Scientist: A loop tyrosine stands out at this site, right beside a phenylalanine. It belongs to our target, a DUF2958 family protein from Dyadobacter, or possibly one domain of it.

The target sequence is MSRLLTPAEQALLEENGMRTDQGNEIDPPPVVKLFAVNGVATWLLTELSPFYPGMAFGLADLNDGKPELDNVFMPELETVQFDDDGGFIVEKDEDFKPEYPLSVFTEAAIMCGKITEDPEQLALAQRRLESRAP

The starting design, a 92-residue helical minibinder, is MWALFRPLIEEVSEMIEGLDLRDKYRFKRLALKVLVIMEENIGKDIEESKEKARKKVQEHRPKIVRKYPDLAEKVIDYLYNKGWKIIKELLQ

Backbone model:
């Protein structure tokens, strides 16, 4: 049982991961937003791997100006850790209600150097993606 | 096993640094899939395992293989050249 994910969230993440593993190109909205309580990291996750237990996929922002789409190993996030820099605890944002697919959040994050939920930045990112779509 | 897979995938990330973010992401996911197949088949012939990985990648990741067929082959070759022995030694 995951500390961070409800059974419903886990099921949706797994469904998305299964569709991608079957060769489908999908662009779902993020299912969950996770964050470090000290503010140094944010993750927007869309998938869990059907073939590597605990491996999620999504947008990662580690407060380095370079948000990236990446593999995210959930057991590392679910462990309560205080490291040599004071540590951090990862929590889920219970107020997160995304209105855009992950691709729009990703474009907005590249524009801003960090994950953003600002509606104007997300709308601009959406328009930039639509202008580049074939 | 993640401790062994992560540095191999990070090296793949360096091989693909020039690609846009979404294609890099697709290659990172391809790399993970290849390493899992490698682990599942470590007791078999290495070339047979590699051919299985090629087939699975083409079947389940067709867009990136179609867009960059040579790079996909280089990534698979790299992972087998570097990862096979390491994973085999860990499991035995």
């Amino acid at each position: 049982m995951s500390r961070l994910l409800t059974p419903a969230e886990q099921a949706l993440l797994e469904e998305n991961g299964m569709r991608t593993d079957q060769g489908n190109e999908i662009d779902p909205p993020p299912v969950v937003k996770l964050f470090a309580v000290n503010g140094v990291a944010t993750w927007l996750l869309t998938e869990l791997s059907p073939f590597y237990p605990g491996m999620a996929f999504g947008l990662a922002d580690l407060n380095d100006g370079k948000p990236e789409l990446d593999n995210v190993f959930m057991p590392e996030l679910e462990t309560v850790q205080f490291d040599d820099d004071g540590g951090f605890i990862v929590e889920k944002d219970e107020d997160f209600k995304p209105e855009y697919p992950l691709s729009v959040f990703t474009e907005a994050a590249i524009m801003c150097g960090k994950i953003t939920e600002d509606p104007e930045q997300l709308a601009l990112a959406q328009r930039r993606l639509e202008s580049r779509a074939p | 096993m993640w401790a062994l897979f992560r540095p191999l995938i990070e090296e793949v990330s360096e091989m693909i640094e020039g690609l846009d973010l979404r294609d890099k992401y697709r290659f990172k996911r391809l790399a993970l899939k290849v390493l899992v197949i490698m682990e599942e088949n470590i007791g078999k012939d290495i070339e047979e395992s590699k051919e299985k990985a090629r087939k699975k990648v083409q079947e389940h990741r067709p867009k990136i293989v179609r867009k960059y067929p040579d790079l996909a082959e280089k990534v698979i070759d790299y992972l087998y050249n570097k990862g096979w022995k390491i994973i085999k030694e860990l499991l035995q």

Colleague: That tyrosine is the target's Y52, next to F51. All structures and binding effects here are computed, with no experimental test behind them. Each round is compared with the template, the best design so far.

Scientist: The first round makes Y25R and K28Y in the binder's second helix. Y25 rests on target F57, L69 and D70, while K28 forms salt bridges with target E68 and D70. What happens?

Colleague: Predicted affinity decreases sharply, and the binder has no reliable placement. Losing an aromatic contact or a charge pairing could be responsible, but the two changes can't be separated.

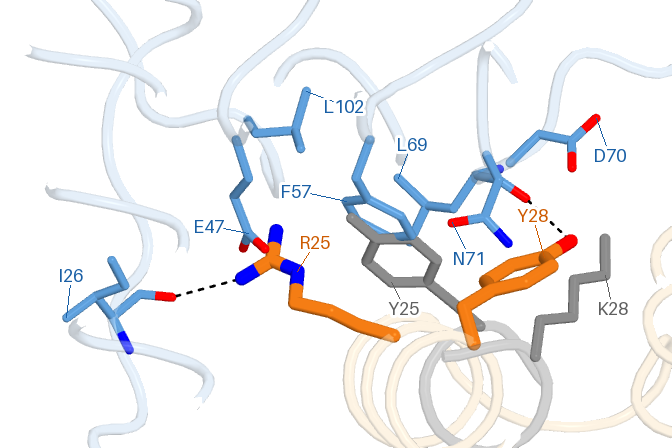
Y25R and K28Y near target F57, L69 and D70, with old side chains in gray, new ones in orange and target residues in blue. Here and below, any dashes link polar atoms that lie close in one sampled model; the discussion ignores those that don't recur across predictions.

Scientist: What about I9L with R29Q? I9 only grazes target N71. R29 lies against target T20 and F57 and pairs with E47.

Colleague: Predicted binding is reduced. L9 stays as marginal as I9, while Q29 just brushes target E47, F51 and F57. The shorter, neutral glutamine gives up the salt bridge, which is the likelier cause.

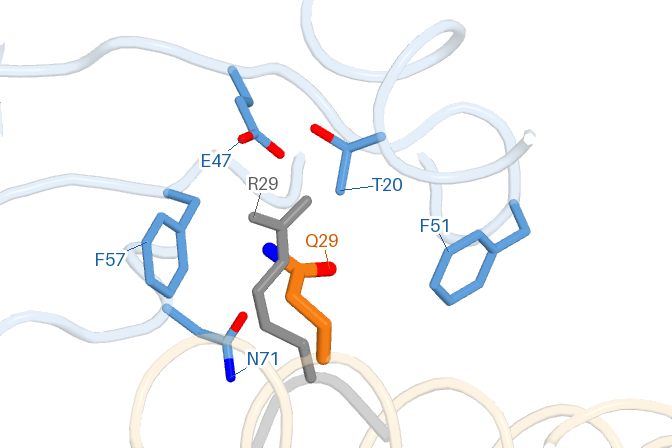
R29Q among target T20, E47, F51 and F57.

Scientist: Take F5I and L32I. F5 leans on target Y52, and L32 on target F51, Y52 and F57.

Colleague: There is a large decrease in predicted affinity, with no dependable pose. Isoleucine is hydrophobic too, but it branches close to the backbone, so this aromatic patch may need a particular shape at one or both positions.

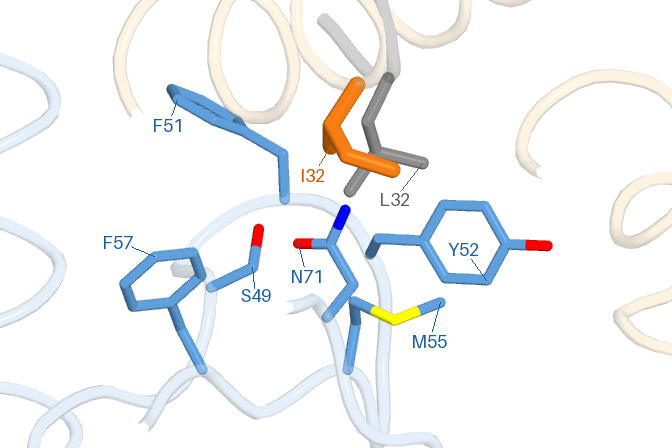
L32I beside target F51, Y52 and F57.

Scientist: Suppose K28Y comes with H60N. K28 has its salt bridges to target E68 and D70, and H60 sits against target D21, hydrogen-bonding to its backbone.

Colleague: Predicted binding is greatly reduced, and the complex is too uncertain to read. Tyrosine can't supply the charge that suits those acids, though H60N may contribute as well.

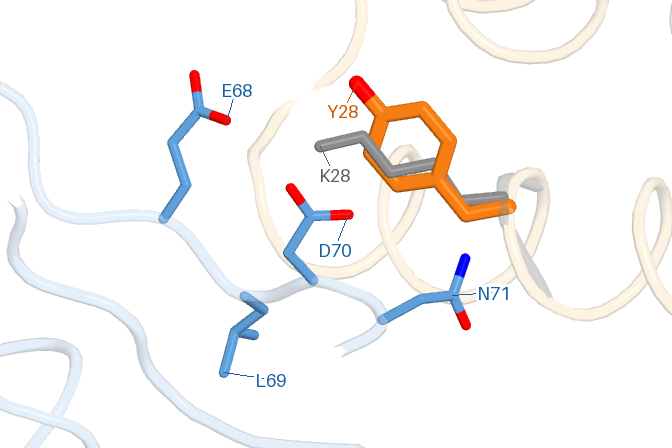
K28Y laid onto the earlier design's pose, near target E68 and D70.

Scientist: And F5L with H60K, replacing the ring on target Y52 and the histidine on target D21?

Colleague: Predicted affinity decreases steeply. K60 gains a salt bridge to target D21 but lacks the backbone hydrogen bond, and L5 makes no lasting contact. Binder W2 also loses its hydrogen bond to target Y52, and K28 its pairing with target D70. The new charge pair apparently can't make up for those losses.

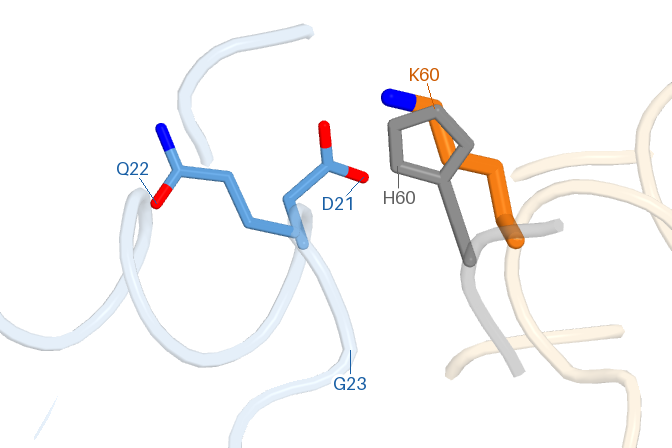
H60K beside target D21, Q22 and G23.

Scientist: W2M is a single mutation. W2 covers target M55 and F73 and has a backbone hydrogen bond with target Y52. How does it fare?

Colleague: Predicted binding is much reduced, and no convincing pose emerges. This time the cost belongs to one residue. A thin, flexible methionine probably can't replace tryptophan's broad, rigid surface.

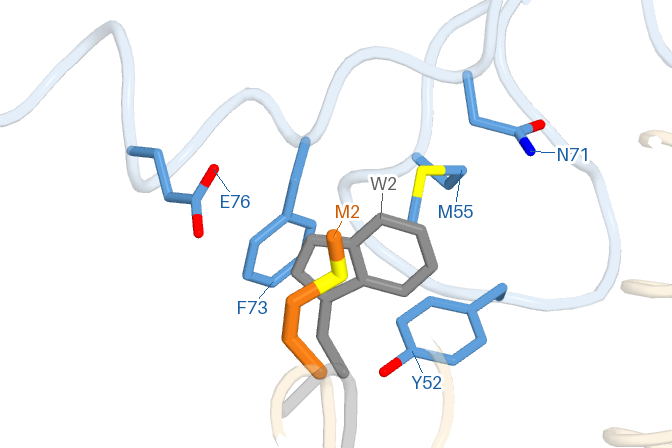
W2M laid onto the earlier design's pose, near target Y52, M55 and F73.

Scientist: Then R26Y and K28F. R26 forms a salt bridge with target E25, as K28 does with target E68 and D70.

Colleague: The decrease in predicted affinity is large, and the binder's position is unresolved. Both mutations put neutral rings where positive charges face acids. Each variant with an aromatic at 28 fares badly, although always alongside another mutation.

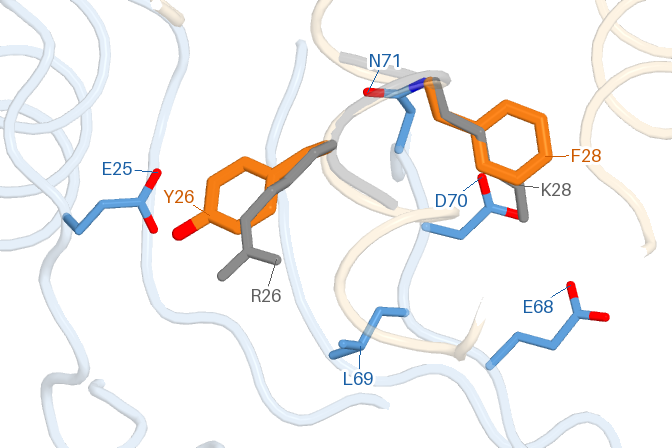
K28F and R26Y laid onto the earlier design's pose, near target E25, E68 and D70.

Scientist: What does K33R do? K33 pairs with target D21 and rests on target F51.

Colleague: It leaves predicted binding essentially unchanged. Arginine keeps both interactions, as one might expect of another long, positive side chain. The starting design remains the template.

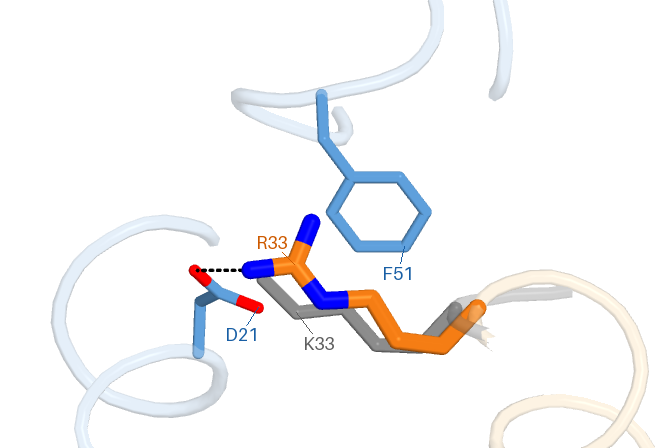
K33R with target D21 and F51.

Scientist: R22E reverses a charge. R22 makes only glancing contact with target L69, S103 and L129.

Colleague: Predicted affinity increases, so this becomes the template. E22 itself just skims target L69, but binder K28 gains a hydrogen bond to that residue's backbone, and binder P62 settles on target G23. Removing the arginine may let the binder seat better; the contacts at 22 don't explain the gain.

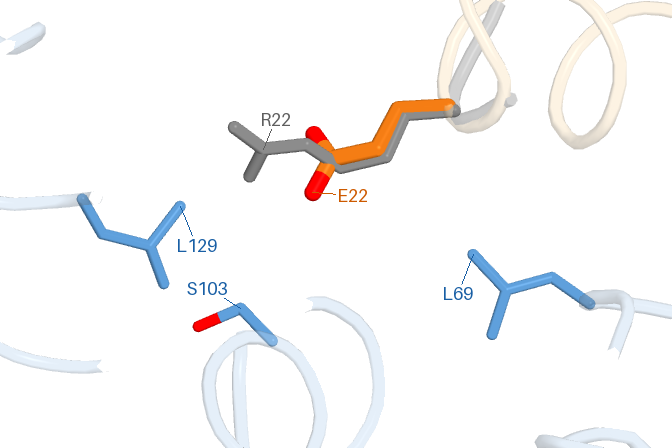
R22E near target L69, S103 and L129.

Scientist: How about R29Y with V36I? R29 contacts target T20, F57 and E47, and V36 lies on target F51 and Y52.

Colleague: Predicted binding is severely reduced, without a trustworthy pose. Tyrosine can't form the salt bridge with target E47, and the larger isoleucine might crowd the aromatic pair. Either could be the cause.

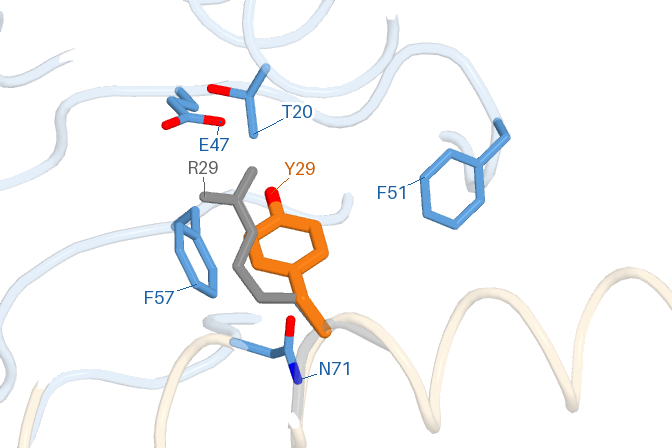
R29Y laid onto the earlier design's pose, near target T20, E47 and F57.

Scientist: Consider Y25R with L32K. In this template Y25 sits on target F57 and L69, and L32 on target F51 and Y52.

Colleague: Predicted affinity decreases heavily, and the binder finds no clear placement. Both mutations bring charge against hydrophobic surface, where shedding water is likely to be costly.

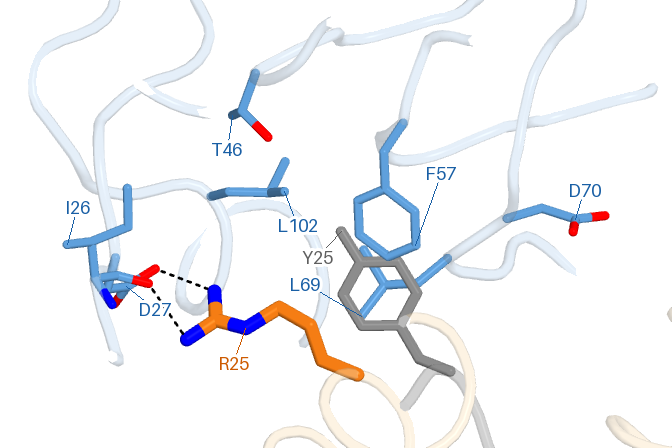
Y25R near target F57, L69 and D70.

Scientist: Next come L21V and K33Q. L21 touches target L69 and I110, and K33 has its contacts with target D21 and F51.

Colleague: Predicted binding is improved, and both mutations enter the template. V21 keeps the leucine's contacts and adds target T106. Q33 stays on target F51 without the salt bridge, so that charge looks dispensable. Binder H60 gains a backbone-to-backbone hydrogen bond with target G23, while R61 loses its bond to the backbone of target T20. A smaller residue at 21 may fit more snugly, but neither mutation is tested alone.

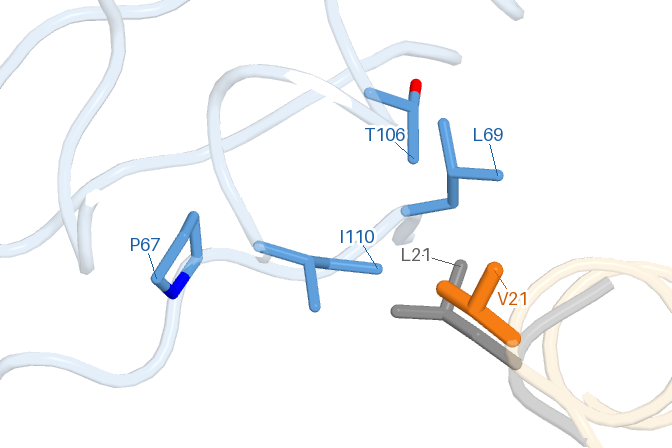
L21V among target L69, T106 and I110.

Scientist: And E39H, where the glutamate has no persistent contact with the target?

Colleague: Predicted binding stays about the same, and the template stands. H39 doesn't engage either, which probably explains it, even though binder M1 now touches target Y52.

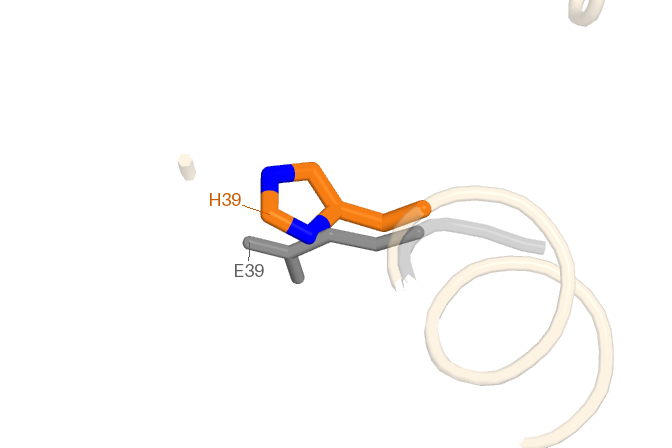
E39H, with no target residue close enough to be drawn.

Scientist: Now Y25G and K63V. Y25 lies across target F57, L69 and D70 and hydrogen-bonds to the backbone of target G58. K63 rests against target E25.

Colleague: Predicted affinity increases, and the pair is carried forward. G25 hardly reaches target F57 and L69, while V63 keeps the contact with target E25. Binder K28 gains a backbone hydrogen bond with target N71, though L32 slips off target F57. Perhaps removing the ring lets the helix settle differently, but the credit can't be divided. The tyrosine is evidently not required, so the Y25R results more likely reflect the arginine or its partner mutations.

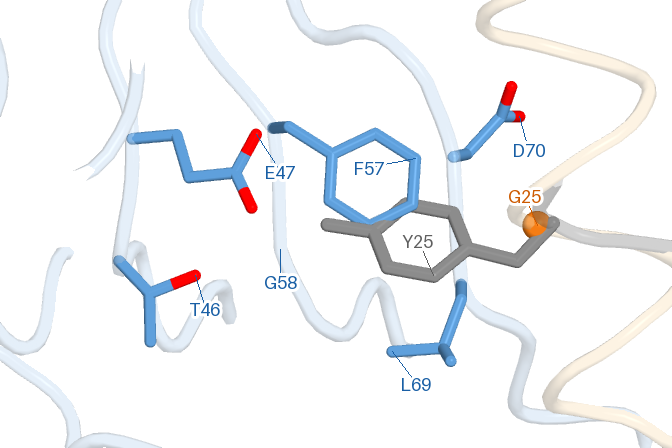
Y25G near target F57, G58, L69 and D70.

Scientist: What of S13V and K24R? Neither original residue holds a stable contact with the target.

Colleague: Predicted binding is effectively unchanged, so neither is kept. V13 stays out of contact, R24 forms a salt bridge with target E68, and binder R29 comes off target T20. Binder K28 already pairs with that glutamate, so another partner may add little.

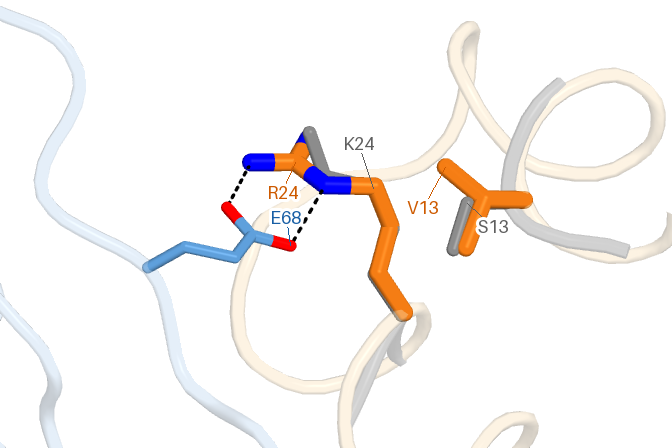
K24R and S13V, with target E68.

Scientist: Take R29W and R61E. R29 lies on target T20 and F57 and pairs with E47, while R61 pairs with target D21.

Colleague: Here predicted affinity decreases by a wide margin. W29 spreads over target S49, M55, A56, F57 and N71, but E61 merely grazes target T20. Binder R26 switches from target E25 to E47, and H60 loses its backbone bond with target G23. The added packing seemingly can't offset removing the arginines and placing an acid near target D21.

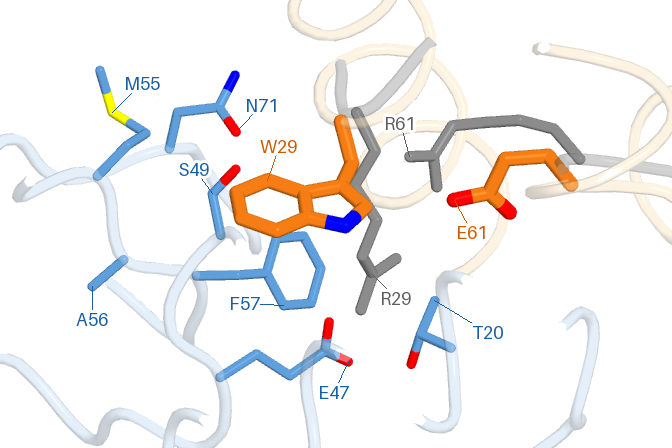
R29W and R61E with target T20, E47, M55 and F57.

Scientist: Y68H changes a binder loop residue that makes no regular contact with the target. What follows?

Colleague: No real change in predicted binding, and the template is retained. H68 also stays clear, as fits a position outside the interface. Binder Q33 gains a hydrogen bond to target D21, while K28 and H60 lose some of theirs, with no evident net effect.

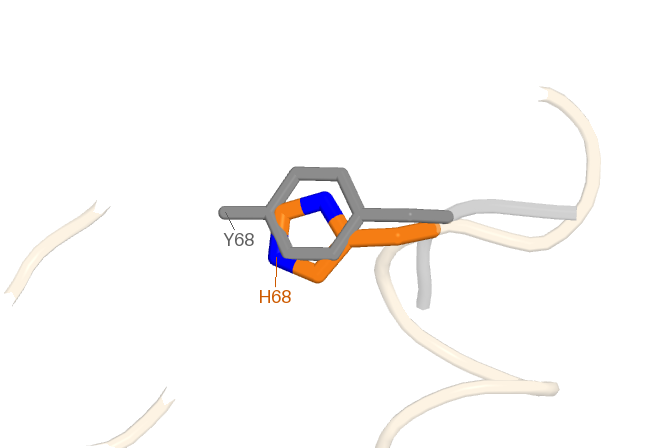
Y68H, with no target residue near enough to be shown.

Scientist: How about E22F with V63K? E22 only brushes target L69 and S103, and V63 sits against target E25.

Colleague: Predicted binding is about level with the template, which stays. F22 lies on target L69, S103, T106 and L129, and K63 adds a salt bridge to target E25, yet together they bring no gain. This suggests that the benefit of R22E comes more from losing arginine than from gaining a negative charge.

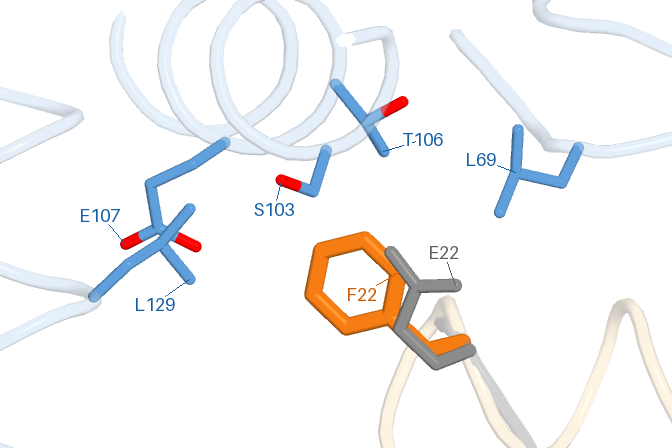
E22F against target L69, S103, T106 and L129.

Scientist: And V21I? V21 nestles against target L69, T106 and I110.

Colleague: Predicted affinity decreases, so valine stays. I21 holds no consistent contact, and binder R29 leaves target T20. The extra carbon may be too much for this spot, which agrees with the improvement when valine replaces leucine.

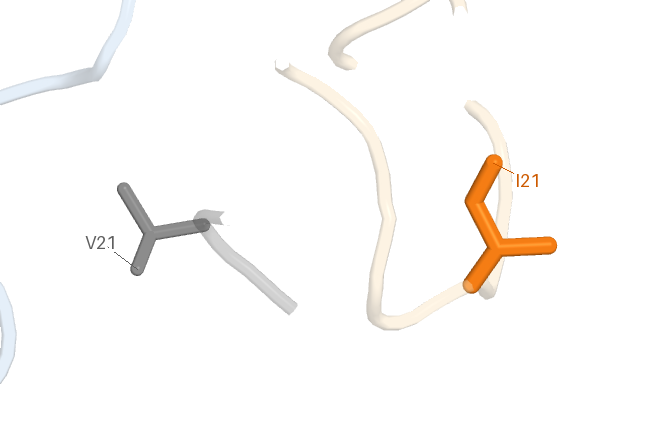
V21I with the old binder laid onto the new pose, and no target residue close enough to be drawn.

Scientist: Which design comes out best overall?

Colleague: The one carrying L21V, R22E, Y25G, K33Q and K63V. Its predicted binding is greatly improved over the start, and its interface is modelled with confidence.

Its sequence is MWALFRPLIEEVSEMIEGLDVEDKGRFKRLALQVLVIMEENIGKDIEESKEKARKKVQEHRPVIVRKYPDLAEKVIDYLYNKGWKIIKELLQ

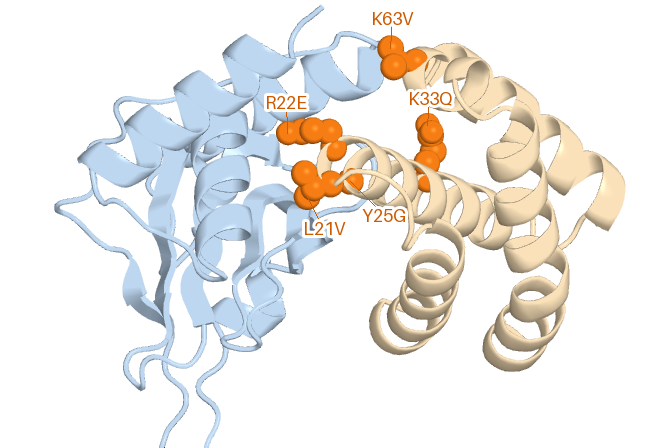
The whole final complex, with the target in pale blue, the binder in pale orange and side chains that differ from the start as orange spheres.

Scientist: So what does this target want from a binder?

Colleague: The predictions favor hydrophobic cover for target F51, Y52, M55 and F73, supplied by binder W2, F5, L32 and V36. The tryptophan has the most direct evidence. They also favor positive side chains facing the target's acids: K28 at E68 and D70, R29 at E47, R26 at E25 and R61 at D21, with H60 hydrogen-bonding to target D21 and G23. Most of that support comes from paired mutations. Binder R6 pairs with target E76 but is never varied.

Near target L69, the predictions favor small residues, valine at binder position 21 and glycine at 25, and something other than arginine at 22. Positions 33 and 63 seem not to need a charge. The changes to avoid are aromatics in place of K28 or R29, charges on the hydrophobic patch, smaller side chains at 2 or 5, and extra bulk at 21. Added contacts alone don't reliably raise predicted affinity.